Student: How does an antibody grip a site that mixes positively charged arginines with greasy patches? The target is a bacterial class I SAM-dependent methyltransferase.

Target: MAGPAIPERLVWTIDQLDVRPTDRLLEIGCGRGIAVSLICDRLTTGSITAIDRSPVAIKAAQARNRDHIAAGRAAFHALALADTNFAKSGFDKIFAVNVNVFWTDGTRALAAVRNMLAPPGVLHLVYQPPTARQLTTLTGKLAPALARSGFSVDEPLVVEGGTPLLCISGRIPMTAPDRRQT

Starting antibody Fv: VH: QVQLVQSGAEVKKPGSSVKVSCKASGGTSDKQAVGWVRQAPGQGLEWVGSVLPAFNEANYARKFQGRVTITADKSSNIAYMELTSLRFEDTAVYYCARDEDPDYSYYYSFGGVDLDVWGQGTTVTVSS VL: QSALTQPPSASGSPGQSVTISCTGTYNDLGDDNFVSWYQQHAGKVPKLMIFEDEQRPSGVPDRFSGSKSGNTASLTVSGLQAEDEADYYCSSQYYNGTRLVFGGGTKLTVL

Predicted structure:
């Protein structure tokens, strides 16, 4: 059975990620692993970890990405973000597509993600809402939440023609050592 | 615990309008969508539309597009469904429903909702 | 005409298992759609039994299970009990809430 076309939101997301062959990535809310499959084609020594709270979705994602798992490029976990233990894992890039927790209860979620990133690291939050009005509302909720969580917030990327798309990115810059010295 | 209480039964003439209210109490959130489902006598369930109060935006079933308006008042925790140009076939019980958990839907964005907690229903009778 | 097709009736004896099917198109049951199942006793409001294809709300017994494969969703009721006699509806909702459709319902009779 031929699979469906790759969702536009995922094609666009991959373009925004600018995946490098050595990147260490985390996908939050990976679903059935389509984005992981595309990213793994761009990796050589890098890797992607992916989580989703649905065991059914993870089982499908593992089946889709069987060869990438065997090669050590991909790993999947049936976990919600709140239940992970990835602090200080040092990911280069973390991304999520249509994951509501960041705008509904963003304080804890963003703090957790910030602790998972390596400087210089980036979080990409991607949304495809049904209307352009919702892009404005999402930006107004997400940009301040990222700033409050200590991210340097990029100018939001918006596509309004056809189906609306939003990417809000928060960066952890390469900075001086932590001022809280031992 | 969330409870949904709807306005009382309505008897309406063809061509008129009805506005049904749905008040939430006990654990409410503007980040939770409210869905509206109707059931005509002896018939199945039919989605009318949903509203997400945080965005104050609604989605409607194609069948009702142009005749229905679904809104929410965040300050009072009341959602409304107004159906205009009533017909005899609009006679039904109209339910509001929403997710018990106010914190999120991991799979649904923007206005999707699991219909876990249901109001008691509002009977709308269209009769001449 | 319902976008999702269910058998109009199903039956089983106490202790048996019954499976109710729900079929549709890829647009209604594909990867971005999530299936729920509702139980409705006569004169009562619907009760959510399954959401997100296979998850059970708190308080729903594990003898109710859901699955989705291809363009078919299924509700299985094992260890059938007299109280399971009710109407059962599948629904499918697109992830962004712009579309939600119900099946036509299945009357489950416990013999």
């Amino acid at each position: 059975m031929a699979g469906p076309a790759i969702p536009e939101r995922l094609v666009w997301t991959i373009d925004q990620l600018d995946v490098r062959p050595t990147d260490r990535l985390l996908e939050i809310g990976c679903g059935r692993g389509i984005a992981v499959s595309l990213i793994c084609d761009r990796l050589t020594t890098g890797s992607i970890t992916a989580i989703d709270r649905s065991p059914v979705a993870i089982k499908a994602a593992q089946a889709r990405n069987r060869d990438h798992i065997a090669a050590g490029r991909a790993a999947f976990h049936a976990l919600a973000l709140a239940d992970t233990n990835f602090a200080k894992s040092g990911f280069d890039k973390i991304f999520a597509v249509n994951v509501n927790v960041f705008w509904t209860d963003g304080t804890r979620a963003l703090a957790a993600v910030r602790n998972m990133l390596a400087p210089p690291g980036v979080l990409h939050l991607v949304y495809q809402p049904p209307t352009a009005r919702q892009l404005t509302t999402l930006t107004g909720k997400l940009a301040p939440a990222l700033a409050r969580s200590g991210f340097s917030v990029d100018e939001p990327l918006v596509v309004e023609g056809g189906t609306p798309l939003l990417c809000i990115s928060g960066r952890i810059p390469m900075t001086a050592p932590d001022r809280r010295q031992t | 615990q969330v409870q949904l209480v709807q306005s009382g039964a309505e008897v309406k003439k063809p061509g008129s309008s009805v506005k049904v209210s749905c008040k939430a109490s006990g654990g409410t959130s503007d980040k939770q969508a409210v869905g509206w489902v109707r059931q005509a006598p002896g018939q199945g369930l039919e989605w009318v539309g949903s509203v997400l109060p945080a965005f104050n935006e609604a989605n409607y079933a194609r069948k009702f597009q142009g005749r229905v308006t679904i809104t929410a008042d965040k300050s009072s925790n009341i959602a409304y469904m107004e159906l205009t140009s009533l017909r005899f076939e609009d006679t039904a019980v109209y339910y509001c429903a929403r997710d018990e958990d106010p914190d999120y839907s991991y799979y649904y964005s923007f206005g999707g909702v699991d219909l876990d907690v249901w109001g008691q229903g509002t009977t709308v009778t269209v009769s001449s | 005409q319902s976008a999702l097709t269910q058998p109009p009736s199903a039956s089983g004896s106490p202790g048996q298992s019954v499976t109710i099917s729900c079929t549709g198109t890829y647009n209604d049951l594909g990867d971005d759609n999530f299936v729920s199942w509702y139980q409705q006793h006569a004169g009562k409001v619907p009760k959510l039994m399954i959401f997100e294809d296979e998850q059970r709300p708190s308080g729903v017994p594990d003898r109710f299970s859901g699955s989705k494969s291809g363009n078919t969703a299924s509700l299985t009721v094992s260890g059938l009990q007299a109280e399971d006699e009710a109407d059962y509806y599948c629904s499918s909702q697109y992830y962004n809430g712009t579309r939600l459709v119900f099946g036509g319902g299945t009357k489950l009779t416990v013999l």

Tutor: Every structure and binding verdict here comes from computation, not experiment. Numbering is sequential along each chain, and the parent is the best design so far.

Student: Is there any benefit from heavy-chain Phe55Asn + Phe110Val with light-chain Asp32Tyr + Glu54His?

Tutor: None; it's a large predicted liability. In the parent, the phenylalanines cover the target's Trp103 and Tyr127–Pro130 patches, the aspartate pairs with target Arg9, and the glutamate meets target Val56. The mutant has no reliable pose to show which change matters.

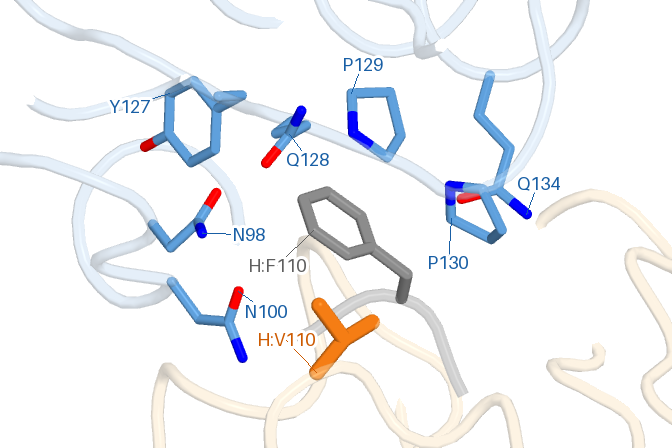
Heavy-chain Phe110Val is overlaid on the parent's pose near target Tyr127–Pro130, with the old side chain gray, the new orange and target residues blue. In every panel, a dashed line is a polar contact in that particular model; the discussion ignores those that don't recur across predictions.

Student: Is heavy-chain Phe55Tyr + Asn56Arg + Tyr104Trp with light-chain Asp32Val tighter or looser?

Tutor: Looser in the model, with a shifted pose. The new tyrosine hydrogen-bonds to target Thr104's backbone but leaves Leu138, and the tryptophan gives up target Arg53. Valine trades the salt bridge to target Arg9 for packing against Pro7. The arginine finds no lasting partner.

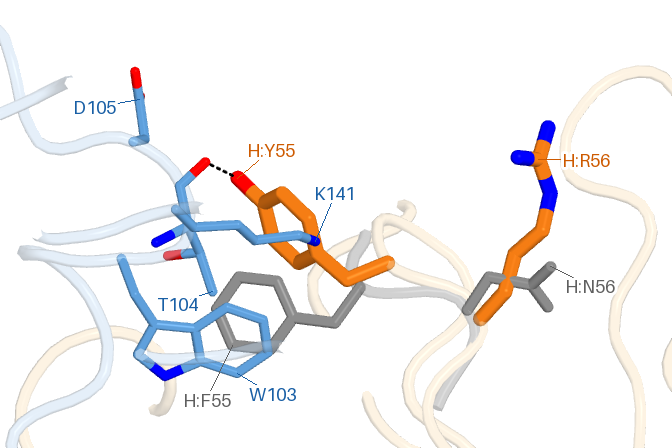
Heavy-chain Phe55Tyr + Asn56Arg appear near target Trp103 and Thr104, with the parent overlaid on the new pose.

Student: Does heavy-chain Phe55Tyr + Tyr107His with light-chain Asp32Trp + Thr98Trp make it less sticky?

Tutor: Yes, it's predicted to be far less sticky. The parent's heavy-chain Tyr107 hydrogen-bonds to target Asp52 and Ser54. Disturbing those bonds and the bridge to target Arg9 may be costly, but the new contacts are uncertain.

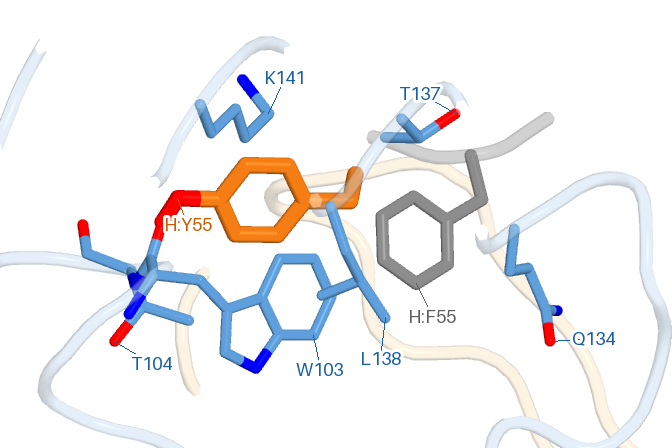
Heavy-chain Phe55Tyr is shown with target Trp103 and Leu138.

Student: Does heavy-chain Tyr104Arg + Ser105Asp + Tyr107Asp + Phe110His hold the target more firmly?

Tutor: No, about as firmly, by prediction. The pose shifts, and histidine takes over contacts with target Asp52 and Ser54 from heavy-chain Tyr107, perhaps offsetting the phenylalanine's lost packing. The parent stays.

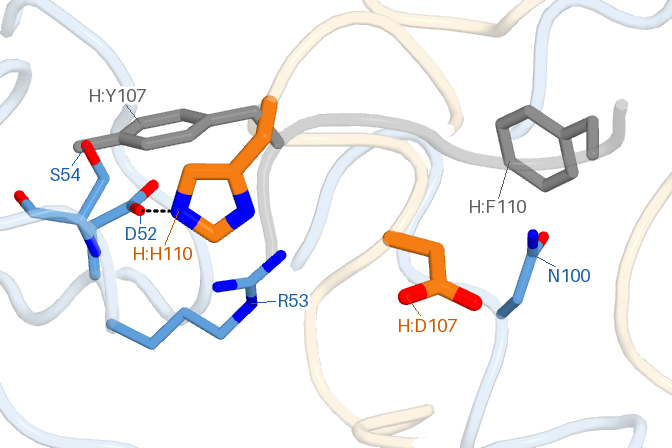
Heavy-chain Phe110His + Tyr107Asp appear near target Asp52 and Ser54, with the parent overlaid on the new pose.

Student: Does heavy-chain Phe55Ile + Tyr104Asp with light-chain Tyr26His + Tyr95Leu help or hurt?

Tutor: It hurts predicted binding badly. Isoleucine still reaches target Trp103, but none of the tyrosine replacements keeps a steady contact. Their lost packing against target Arg53, Pro4, Arg9 and Asn98 probably contributes.

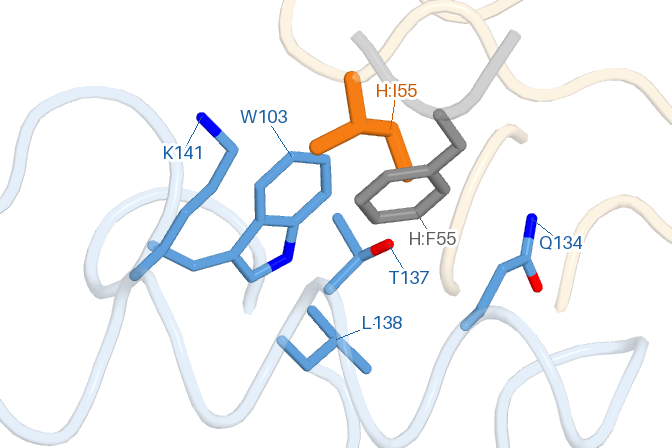
Heavy-chain Phe55Ile is shown with target Trp103, Thr137 and Lys141.

Student: Any benefit from heavy-chain Tyr106His + Phe110Val with light-chain Asp32Val + Tyr95Pro?

Tutor: None; it's a severe computed liability. Three large interface rings are replaced, along with the acid facing target Arg9. Without a trustworthy pose, the cause stays unresolved.

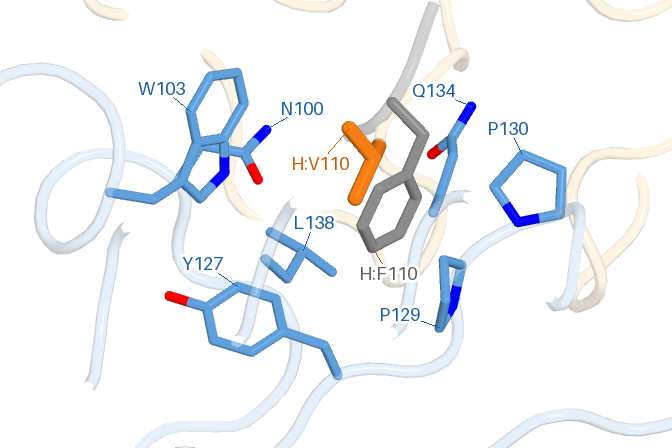
Heavy-chain Phe110Val is shown with target Tyr127, Pro129 and Pro130.

Student: Is heavy-chain Phe55Leu + light-chain Gln55Met tighter or looser?

Tutor: Tighter, as modelled, so this becomes the parent. Leucine keeps only the contact with target Trp103. Methionine rests against target Pro55 and Val56, where glutamine merely grazes the proline. A nonpolar side chain plausibly suits that patch, though neither swap is tested alone.

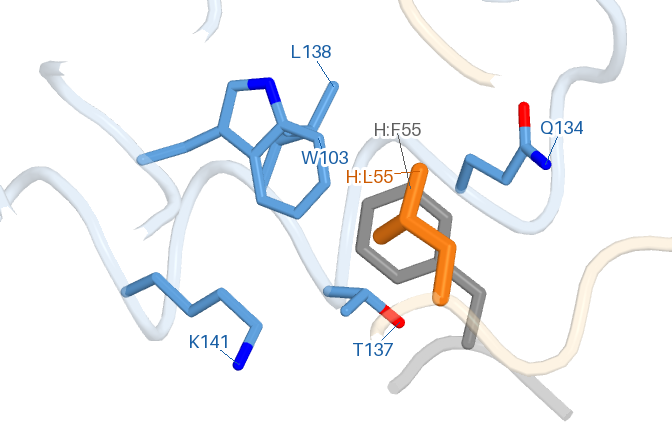
Heavy-chain Phe55Leu is shown with target Trp103 and Leu138.

Student: Is heavy-chain Tyr106Leu + Tyr107Ile with light-chain Asp32Asn + Glu54Asp less sticky?

Tutor: Yes, far less, by prediction. The parent's tyrosines lie against target Asp52, Arg53 and Ser54, and its acids pair with target Arg9 and Lys59. Asparagine removes one charge and aspartate shortens the other's reach, but no dependable pose shows the consequences.

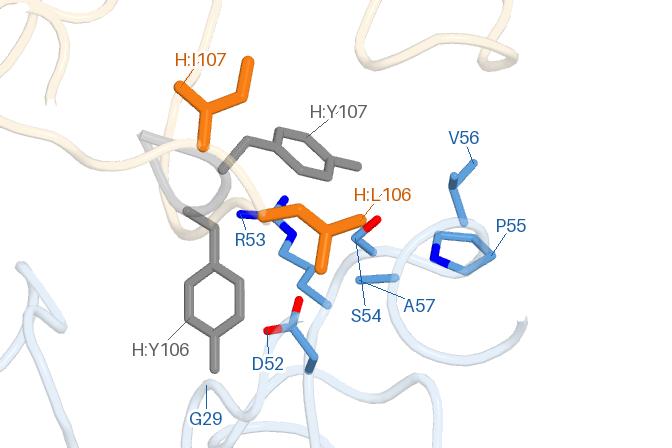
Heavy-chain Tyr106Leu + Tyr107Ile are overlaid on the parent's pose near target Asp52–Ser54.

Student: Does heavy-chain Glu57Asp + Ser109Ala with light-chain Tyr94Gln + Asn96Ser bind more firmly?

Tutor: Yes, more firmly in the model, and all four carry forward. Where glutamate hydrogen-bonds to target Gln134, the shorter aspartate bonds to Thr131 and forms a salt bridge with Arg133. The other new residues make little or no contact, so the acid may be responsible, though heavy-chain Leu55 also gains target Leu138.

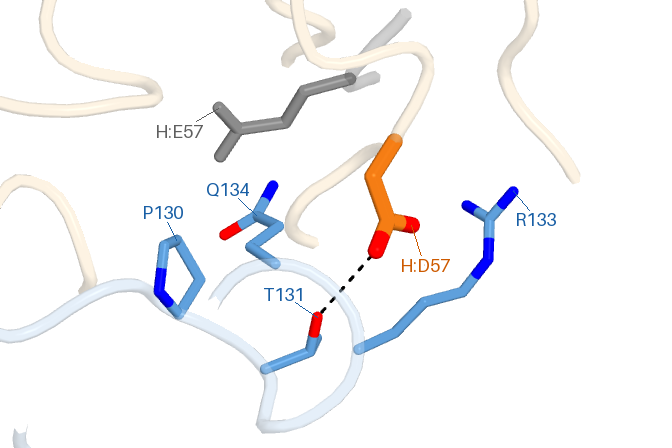
Heavy-chain Glu57Asp is shown with target Thr131, Arg133 and Gln134.

Student: Does heavy-chain Phe110Leu + light-chain Phe34Met help or hurt?

Tutor: It's predicted to hurt. Leucine keeps target Pro129 and Pro130 and gains Trp103, but loses Tyr127, Gln128 and Leu138. Methionine only brushes target Arg32, which the parent's ring lies against. Broad, flat side chains may fit both places better.

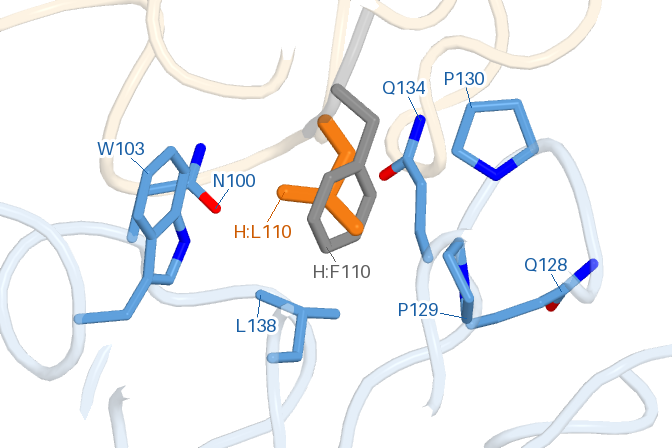
Heavy-chain Phe110Leu is shown with target Trp103, Pro129 and Pro130.

Student: Any benefit from heavy-chain Ser105Leu + Tyr106Ile with light-chain Tyr95Arg + Ser96Thr?

Tutor: None; it's an expected liability. Isoleucine loses the packing against target Gly29 and Arg53. Threonine gains contact with target Arg9, but the new arginine puts positive charge beside that same residue, probably repelling it, and forfeits a hydrogen bond to target Arg32.

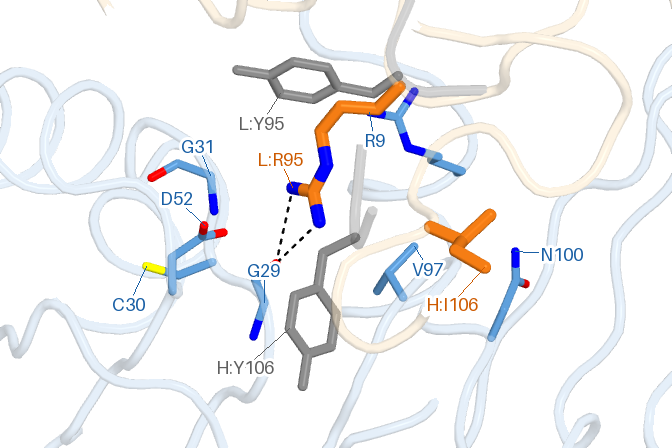
Heavy-chain Tyr106Ile + light-chain Tyr95Arg appear near target Arg9 and Gly29, with the parent overlaid on the new pose.

Student: Is heavy-chain Leu55Gly + Ser105Tyr + Phe110Leu with light-chain Glu52Asp tighter or looser?

Tutor: Looser, as computed. Glycine has no side chain to cover target Trp103 and Leu138, and the new leucine again loses target Tyr127. Aspartate preserves the hydrogen bond to target Ser54, so lost packing seems the likelier cause.

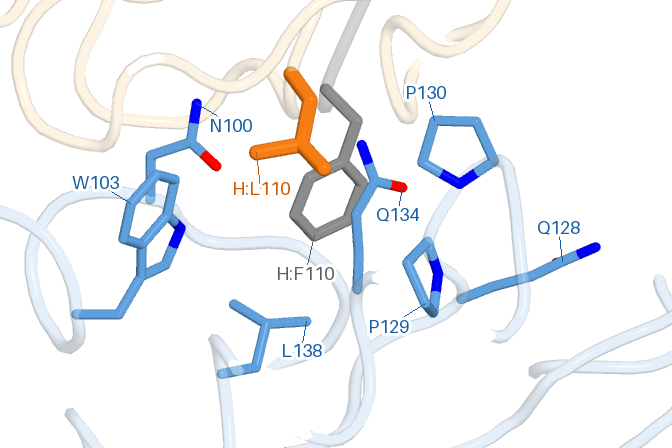
Heavy-chain Phe110Leu is shown with target Trp103, Pro130 and Leu138.

Student: Does light-chain Asn33Ile + Ser96Pro make it less sticky?

Tutor: Yes, less sticky in the model. Target Arg32 loses hydrogen bonds to the asparagine's backbone and to light-chain Tyr95, while proline drops serine's faint contacts. Both swaps restrict the backbone and may reshape these loops.

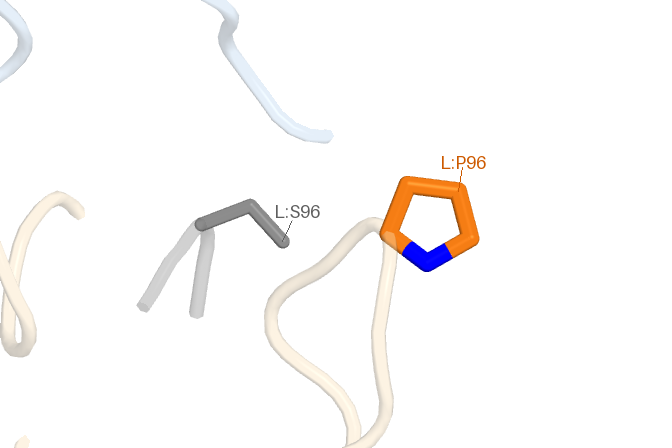
Light-chain Ser96Pro is shown with the parent overlaid on the new pose and no target residue near enough to draw.

Student: Does heavy-chain Ser105Gly + Val113Pro with light-chain Asn33Gly + Met55Glu hold on more firmly?

Tutor: No, less firmly, by prediction. The backbone bond to target Arg32 and the packing against Val56 both survive, so the contacts don't explain it.

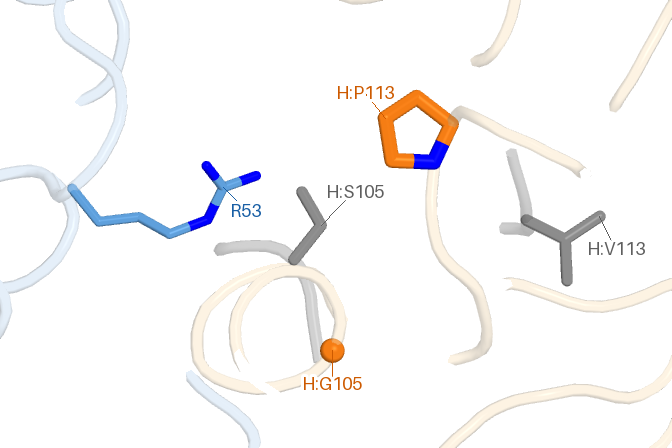
Heavy-chain Ser105Gly + Val113Pro are shown with target Arg53.

Student: Does heavy-chain Leu52Ile + Ala58Gly + Tyr104Arg + Ser105Arg help or hurt?

Tutor: It helps predicted binding and becomes the parent. Heavy-chain Asp57 gains a backbone hydrogen bond to target Gln134, perhaps aided by the flexible glycine next door. Yet isoleucine draws back from target Trp103, heavy-chain Arg104 sits near the like-charged target Arg53, and heavy-chain Arg105 only skims the surface. The contacts explain this gain poorly.

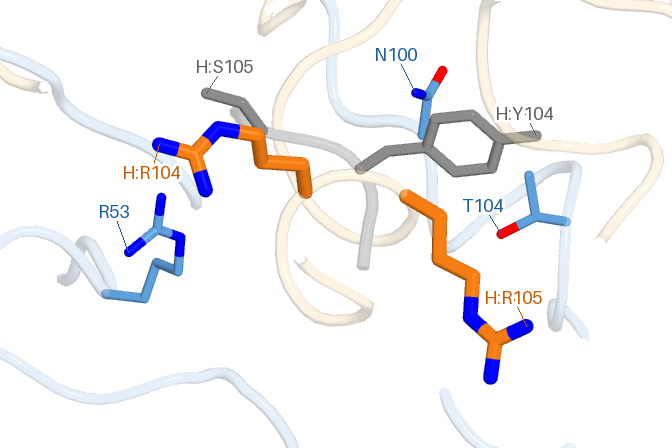
Heavy-chain Tyr104Arg + Ser105Arg are shown with target Arg53, Asn100 and Thr104.

Student: Which design is best overall?

Tutor: That one, predicted to bind far better than the start. It carries heavy-chain Leu52Ile + Phe55Leu + Glu57Asp + Ala58Gly + Tyr104Arg + Ser105Arg + Ser109Ala and light-chain Gln55Met + Tyr94Gln + Asn96Ser.

Its sequence: VH: QVQLVQSGAEVKKPGSSVKVSCKASGGTSDKQAVGWVRQAPGQGLEWVGSVIPALNDGNYARKFQGRVTITADKSSNIAYMELTSLRFEDTAVYYCARDEDPDRRYYYAFGGVDLDVWGQGTTVTVSS VL: QSALTQPPSASGSPGQSVTISCTGTYNDLGDDNFVSWYQQHAGKVPKLMIFEDEMRPSGVPDRFSGSKSGNTASLTVSGLQAEDEADYYCSSQQYSGTRLVFGGGTKLTVL

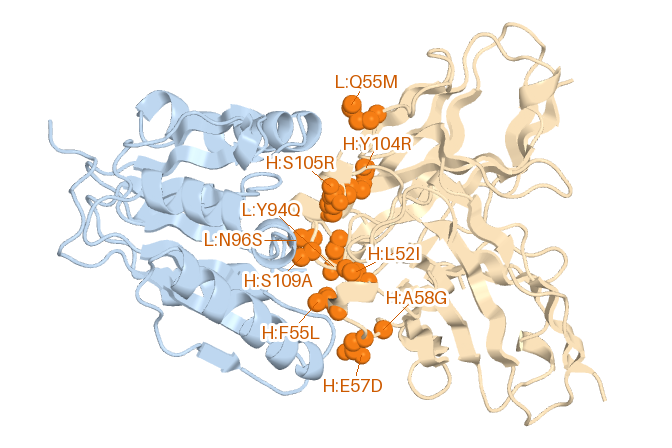
The final complex shows the target in pale blue, the binder in pale orange and side chains changed from the start as orange spheres.

Student: What does this target want from a binder?

Tutor: The predictions favor an aromatic center: heavy-chain Phe110 against target Tyr127–Pro130, with tyrosines at heavy-chain 106 and 107 and light-chain 95. Around it, they favor acids facing arginines: heavy-chain Asp57 for target Arg133, and light-chain Asp32, Glu52 and Asp53 for target Arg9, Arg53 and Arg32, respectively. Nonpolar heavy-chain Leu55 and light-chain Met55 cover target Trp103 and Val56.

Because the swaps come in groups, these preferences are inferences. Still, the predictions argue against trading the central rings for aliphatic side chains, neutralizing light-chain Asp32, or placing positive charge beside target Arg9.